# Substitutions in a minibinder against a predicted Streptomyces transport protein

Target, a predicted transport protein from Streptomyces: MRLRHRSRSSESAEHLKELYADLDELLLSHRDVLKEPQLHYVAYRRIMNVATVRVQPRNRLLVVNLRLDPETVELREGFSRDMRGLGALGIRHGVEVRIGSREDLEQAADLIQRSVEAA

Starting design, an 89-residue minibinder: MVDIEDLFDDDKLKDYVVLRIIKFKDGGFDLMYFSNFPIKYDDLAVEKLKEERSKLPKNASDEELLEMGKKIKSFLKKILKEIEKEEKQ

The site has a largely hydrophobic patch, where the binder's first helix rests against target L16, Y20 and V55. The binder's second strand pairs with the target's G85–A88 loop and continues past H40 and Y41 toward P57, R58 and N59. Its third helix faces target R81, M83, L86 and R98. All structures and effects on binding described here are computed, not measured.

## Trial 1. Positions 31 and 42

Substituting L to F at position 31 and D to S at position 42 ranks lower than the starting design. On the second strand, F31 keeps leucine's backbone hydrogen bonds and its packing against target L86. On the third helix, serine gives up the salt bridges to target R81 and R98. That loss is the likelier cause, although neither substitution is tested alone.

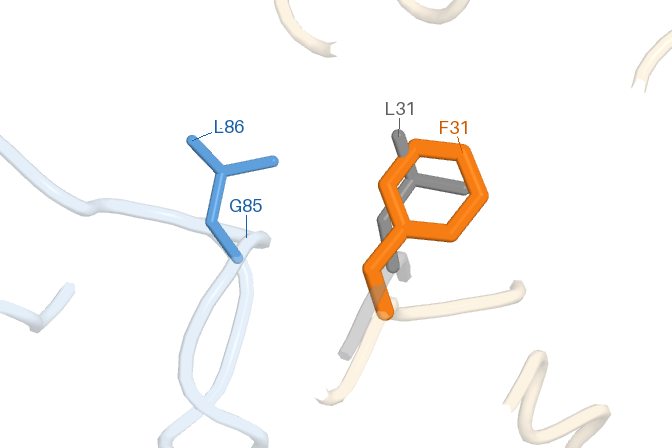
L to F at position 31 beside target G85 and L86, with the old side chain gray, the new one orange and target residues blue. Only one of the repeated predictions is pictured each time, with dashes for its possible hydrogen bonds; the text follows the consensus of the predictions, so the two can differ.

## Trial 2. Positions 36 and 46

Together, N to E at position 36 and V to Q at position 46 are predicted to destabilize the complex. Loop residue 36 trades a backbone hydrogen bond with target R58 for packing against Q56. In the third helix, Q46 adds hydrogen bonds to target R81 and D82, but the first helix loses contacts with target L16, K17 and V55. The new polar bonds apparently fail to repay the losses.

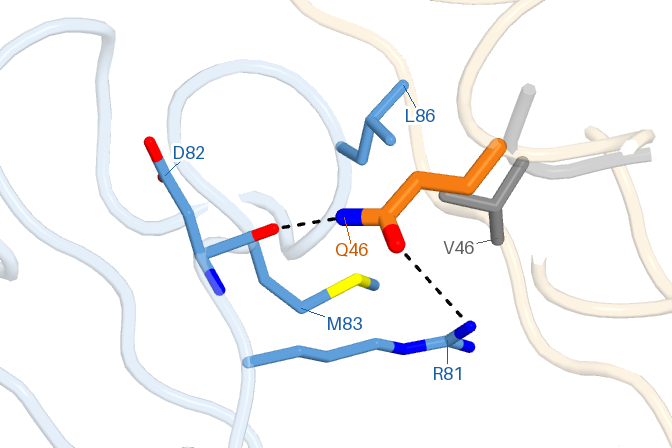
V to Q at position 46 among target R81, D82, M83 and L86.

## Trial 3. Position 43

D to E at position 43 leaves the ranking about the same. The longer acid on the third helix keeps its salt bridge to target R98 and loses the one to R81, which neighboring binder D42 may cover adequately.

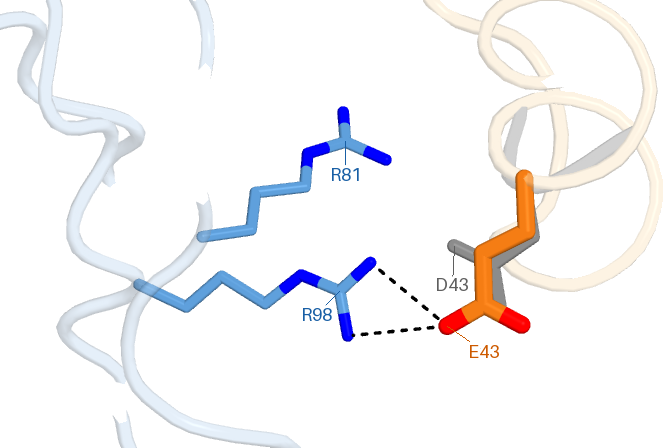
D to E at position 43 with target R81 and R98.

## Trial 4. Position 18

V to L at position 18 is computed to be neutral. This first-strand valine only grazes target H40, and leucine finds no lasting contact. Binder F34 also leaves target H40, at no evident cost.

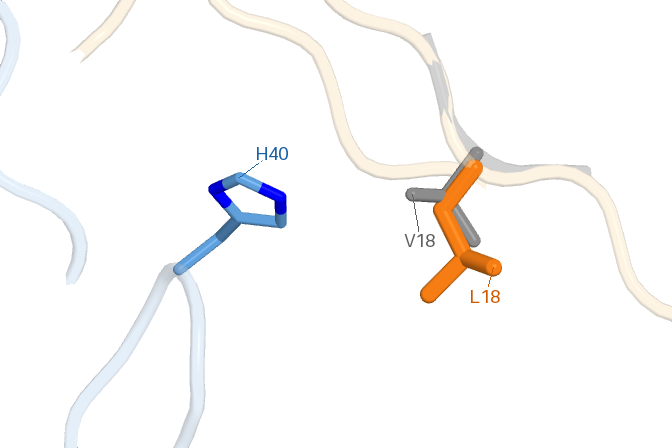
V to L at position 18 near target H40.

## Trial 5. Position 30

With D to M at position 30, the design ranks about level. This second-strand residue loses its hydrogen bond to the backbone of target G90, while methionine extends the packing to target I91 and R92. Added surface contact may offset the missing bond.

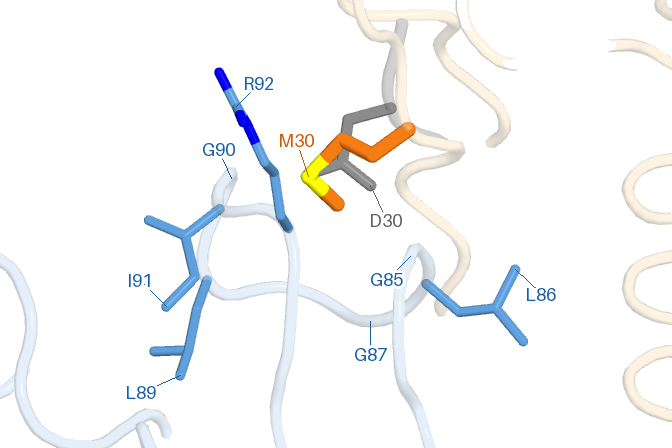
D to M at position 30 along the target loop from G85 to R92.

## Trial 6. Position 13

L to E at position 13 is predicted to stabilize the complex. Leucine in the second helix lies against target P57, whereas glutamate only brushes P57 and R58, so direct contacts do not explain the gain. An acid near the target's positively charged R58 may offer longer-range attraction. E13 is carried forward in the working design.

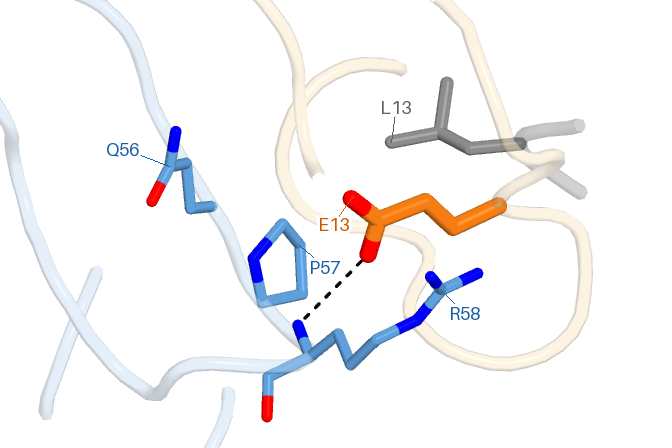
L to E at position 13 beside target Q56, P57 and R58.

## Trial 7. Position 24

F to Y at position 24 ranks alongside the working design. Phenylalanine on the first strand has no persistent target contact, and tyrosine just reaches target G90, seemingly too little to matter.

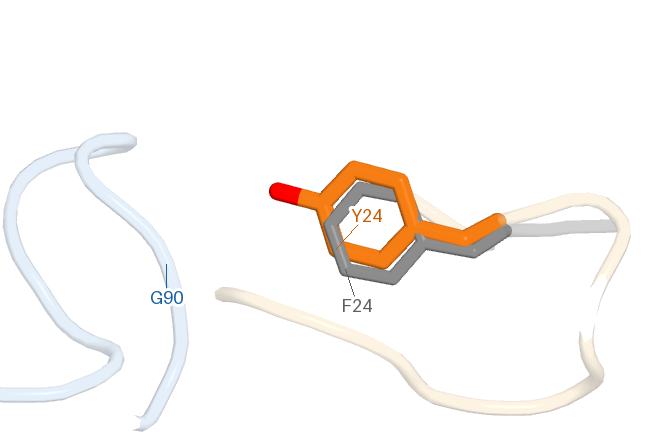
F to Y at position 24 near target G90.

## Trial 8. Positions 7 and 16

The pairing of L to W at position 7 with Y to R at position 16 ranks higher, and both join the working design. In the first helix, leucine meets only target V55, while the broad indole ring also covers H40, Y41 and V42. Loop residue 16 gives up packing against target H40 and brings a positive charge near target R58, which loses its salt bridge to binder D15. Tryptophan's wider packing is the more plausible benefit, but the trial does not separate the two.

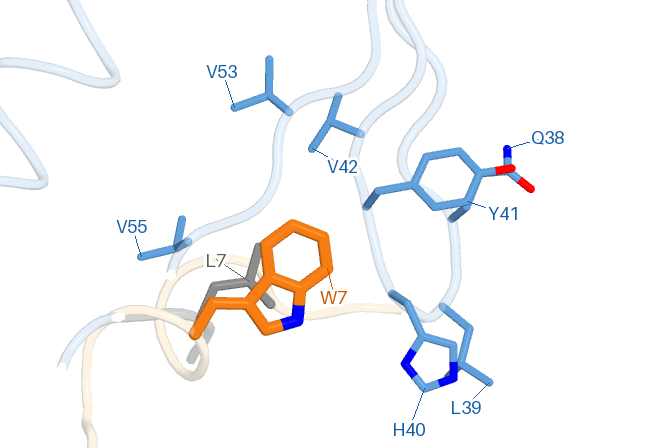
L to W at position 7 against target Q38 to V42, V53 and V55.

## Trial 9. Positions 7 and 9

Predicted stability holds steady after W to F at position 7 and D to N at position 9. Phenylalanine covers the same target residues as tryptophan, plus L39, suggesting that a smaller aromatic ring can serve here. Loop residue 9 skims target P57 in either form.

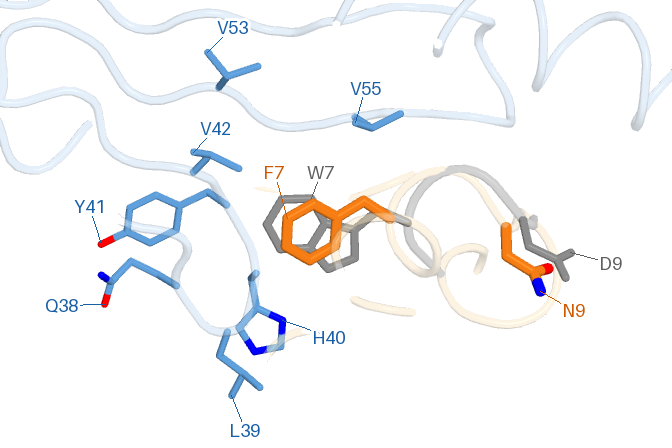
W to F at position 7 and D to N at position 9, with target Q38 to V42, V53 and V55.

## Trial 10. Positions 15 and 38

D to H at position 15, combined with P to L at position 38, is computed to be strongly unfavorable. Both loop residues gain packing, H15 against target H40 and L38 against target R58, but the first helix loses contacts with target K17, P37 and H40. Those losses alone may not explain so large a drop. Removing an acid near a basic surface, or a proline that stiffens its loop, could contribute.

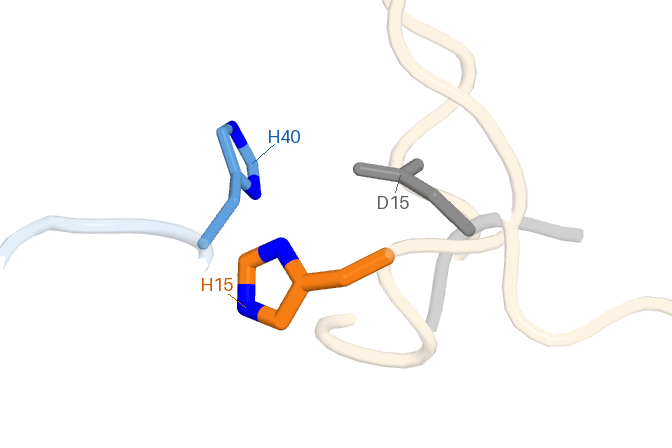
D to H at position 15 beside target H40.

## Trial 11. Position 11

D to R at position 11 makes no appreciable difference to the ranking. Neither side chain holds onto the target from this second-helix position. The binder shifts, gaining bonds to target R58 and shedding the same first-helix contacts as in trial 10, which suggests those contacts can be traded away.

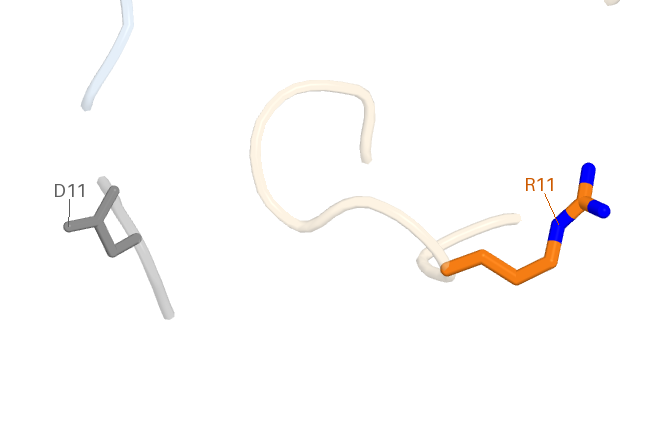
D to R at position 11, with the old binder laid onto the new pose and no target residue close enough to draw.

## Trial 12. Positions 5 and 18

E to Y at position 5 and V to Y at position 18 are together predicted to be neutral. Y5 in the first helix cannot keep the salt bridge to target K17, while Y18 lies against target H40 as valine does in the working design. The pose moves, and added contacts around the second strand may balance binder W7's departure from target H40 and Y41.

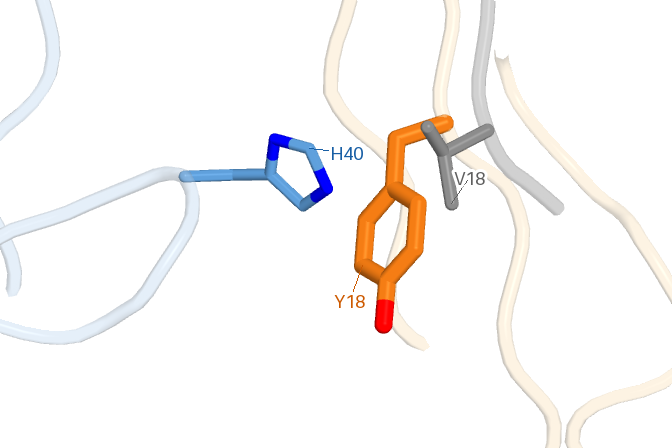
V to Y at position 18 beside target H40.

## Trial 13. Position 87

The ranking is essentially unchanged by E to N at position 87. In the working design, this fourth-helix glutamate has only a glancing contact with target R58. Asparagine has no steady contact, so the position appears peripheral.

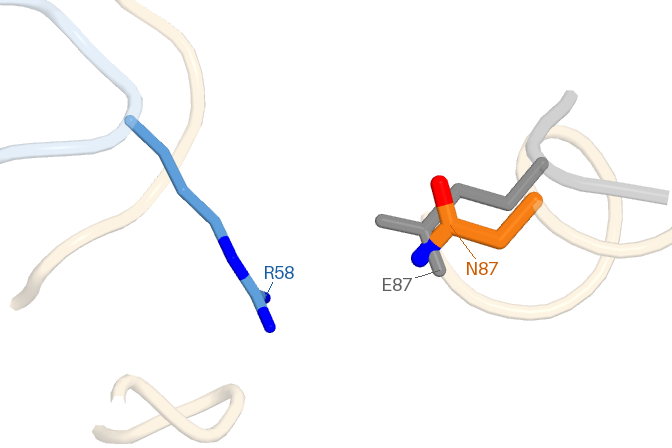
E to N at position 87 near target R58.

## Trial 14. Positions 5 and 16

E to D at position 5 with R to Y at position 16 ranks about the same. The shorter acid no longer reaches target K17. The restored tyrosine returns to target H40 and removes the like charge near R58. These effects may cancel, but the result also fits the idea that binder R16 is not the source of the gain in trial 8.

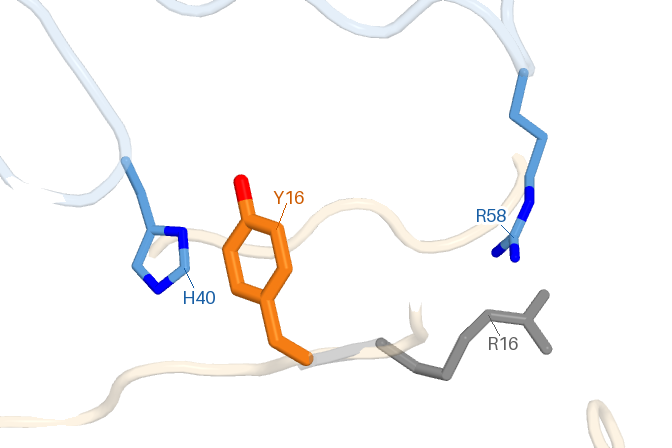
R to Y at position 16 with target H40 and R58.

## Trial 15. Position 15

D to N at position 15 is predicted to destabilize the complex. Aspartate only brushes target H40, while asparagine forms a hydrogen bond to target R58, and the first helix loses contacts with target K17, P37 and Y41. Both replacements tried here remove a negative charge and occur in lower-ranked designs, so that charge may help even without a steady salt bridge.

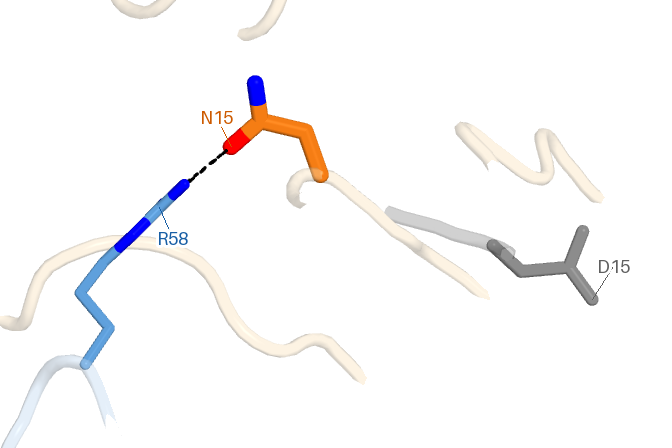
D to N at position 15 near target R58, with the old binder laid onto the new pose.

## Trial 16. Positions 8 and 34

Making F to Y at position 8 and F to M at position 34 has no clear computed effect. F8 in the first helix sits among target L16, K17, Y20 and V55. Tyrosine leaves that patch for target H40, perhaps because its hydroxyl is costly to bury. On the second strand, M34 preserves the packing against target Y41 and R54.

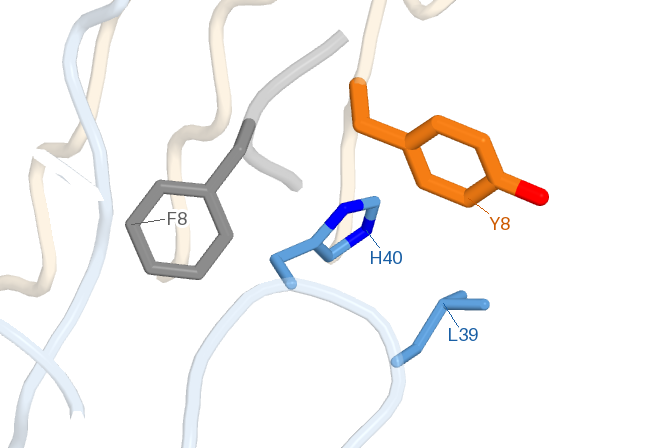
F to Y at position 8 near target L39 and H40, with the old binder laid onto the new pose.

## Trial 17. Position 39

I to S at position 39 ranks lower. Isoleucine at the start of the third helix rests against target N59 and R98, which serine scarcely reaches. Although these target residues are polar, their carbon atoms offer a packing surface, and the small side chain probably leaves it uncovered.

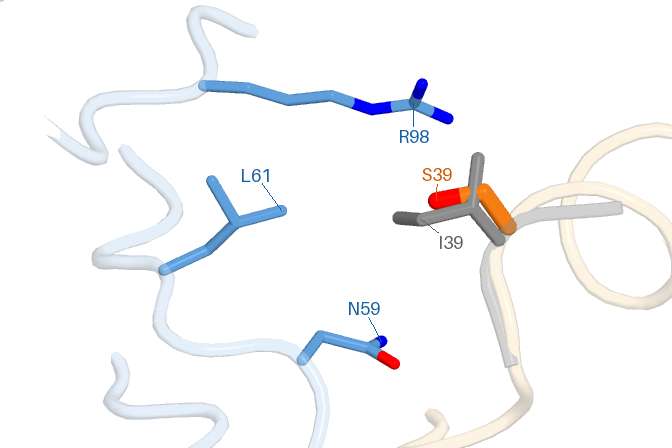
I to S at position 39 among target N59, L61 and R98.

## Trial 18. Positions 50 and 53

K to M at position 50 plus R to Y at position 53 is computed to be neither favorable nor unfavorable. In the third helix, M50 exchanges a hydrogen bond to the backbone of target D82 for packing against M83, while staying on target L86. Y53 settles against target G85, which arginine only skims. The exchange of polar contact for packing appears even.

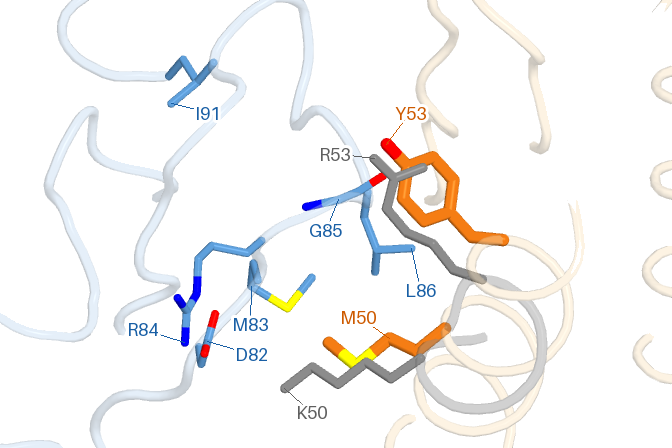
K to M at position 50 and R to Y at position 53, with target D82 to L86 and I91.

## Trial 19. Position 34

On its own, F to M at position 34 is computed to be favorable and enters the working design. The flexible side chain keeps target Y41 and R54 and also reaches H40. Binder R16 now hydrogen bonds to target H40 and no longer crowds target R58, which gains a salt bridge with binder D10. Methionine may let this region settle more closely. Since trial 16 differs only by Y8, that tyrosine appears to cancel the benefit.

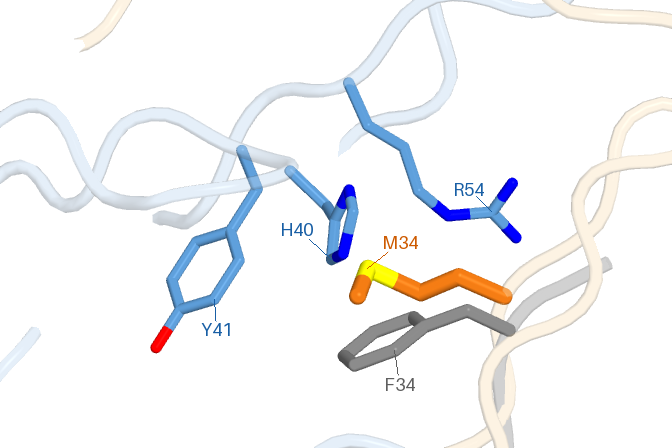
F to M at position 34 against target H40, Y41 and R54.

## The resulting design

The best design carries L to W at position 7, L to E at position 13, Y to R at position 16 and F to M at position 34. It ranks far higher than the start, and its interface is predicted with confidence.

Final sequence: MVDIEDWFDDDKEKDRVVLRIIKFKDGGFDLMYMSNFPIKYDDLAVEKLKEERSKLPKNASDEELLEMGKKIKSFLKKILKEIEKEEKQ

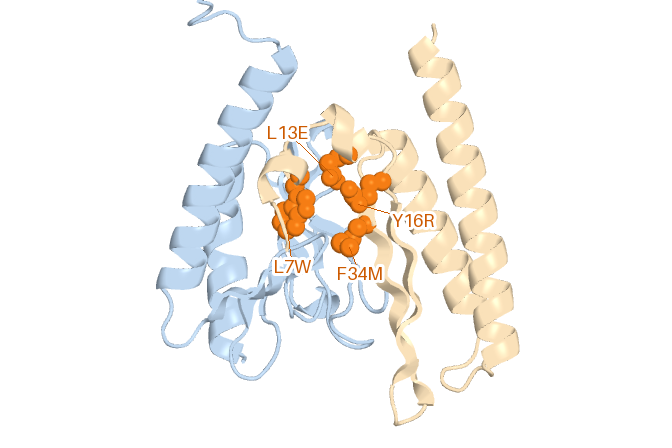
The whole final complex, with the target pale blue, the binder pale orange and the side chains that differ from the start as orange spheres.

## What this target wants from a binder

The predictions favor aromatic side chains on the first helix: tryptophan or phenylalanine at position 7 against target H40 to V42 and V55, and phenylalanine at position 8 against target L16 and Y20. The second strand pairs its backbone with the target loop around L86 and does better with methionine than phenylalanine at position 34. The third helix appears to need hydrophobic bulk at position 39 and probably an acid at 42, facing target R81 and R98, while either acid serves at 43. Near target R58, the predictions favor acids at binder positions 13 and 15.

They argue against serine at position 39, tyrosine at 8 and neutralizing 15. The binder pairs F31 with S42, E36 with Q46, and especially H15 with L38 are also disfavored, though individual blame is unresolved. The substitutions tried at binder positions 5, 9, 11, 18, 24, 30, 50, 53 and 87 are tolerated, but extra contact there brings no predicted gain in binding.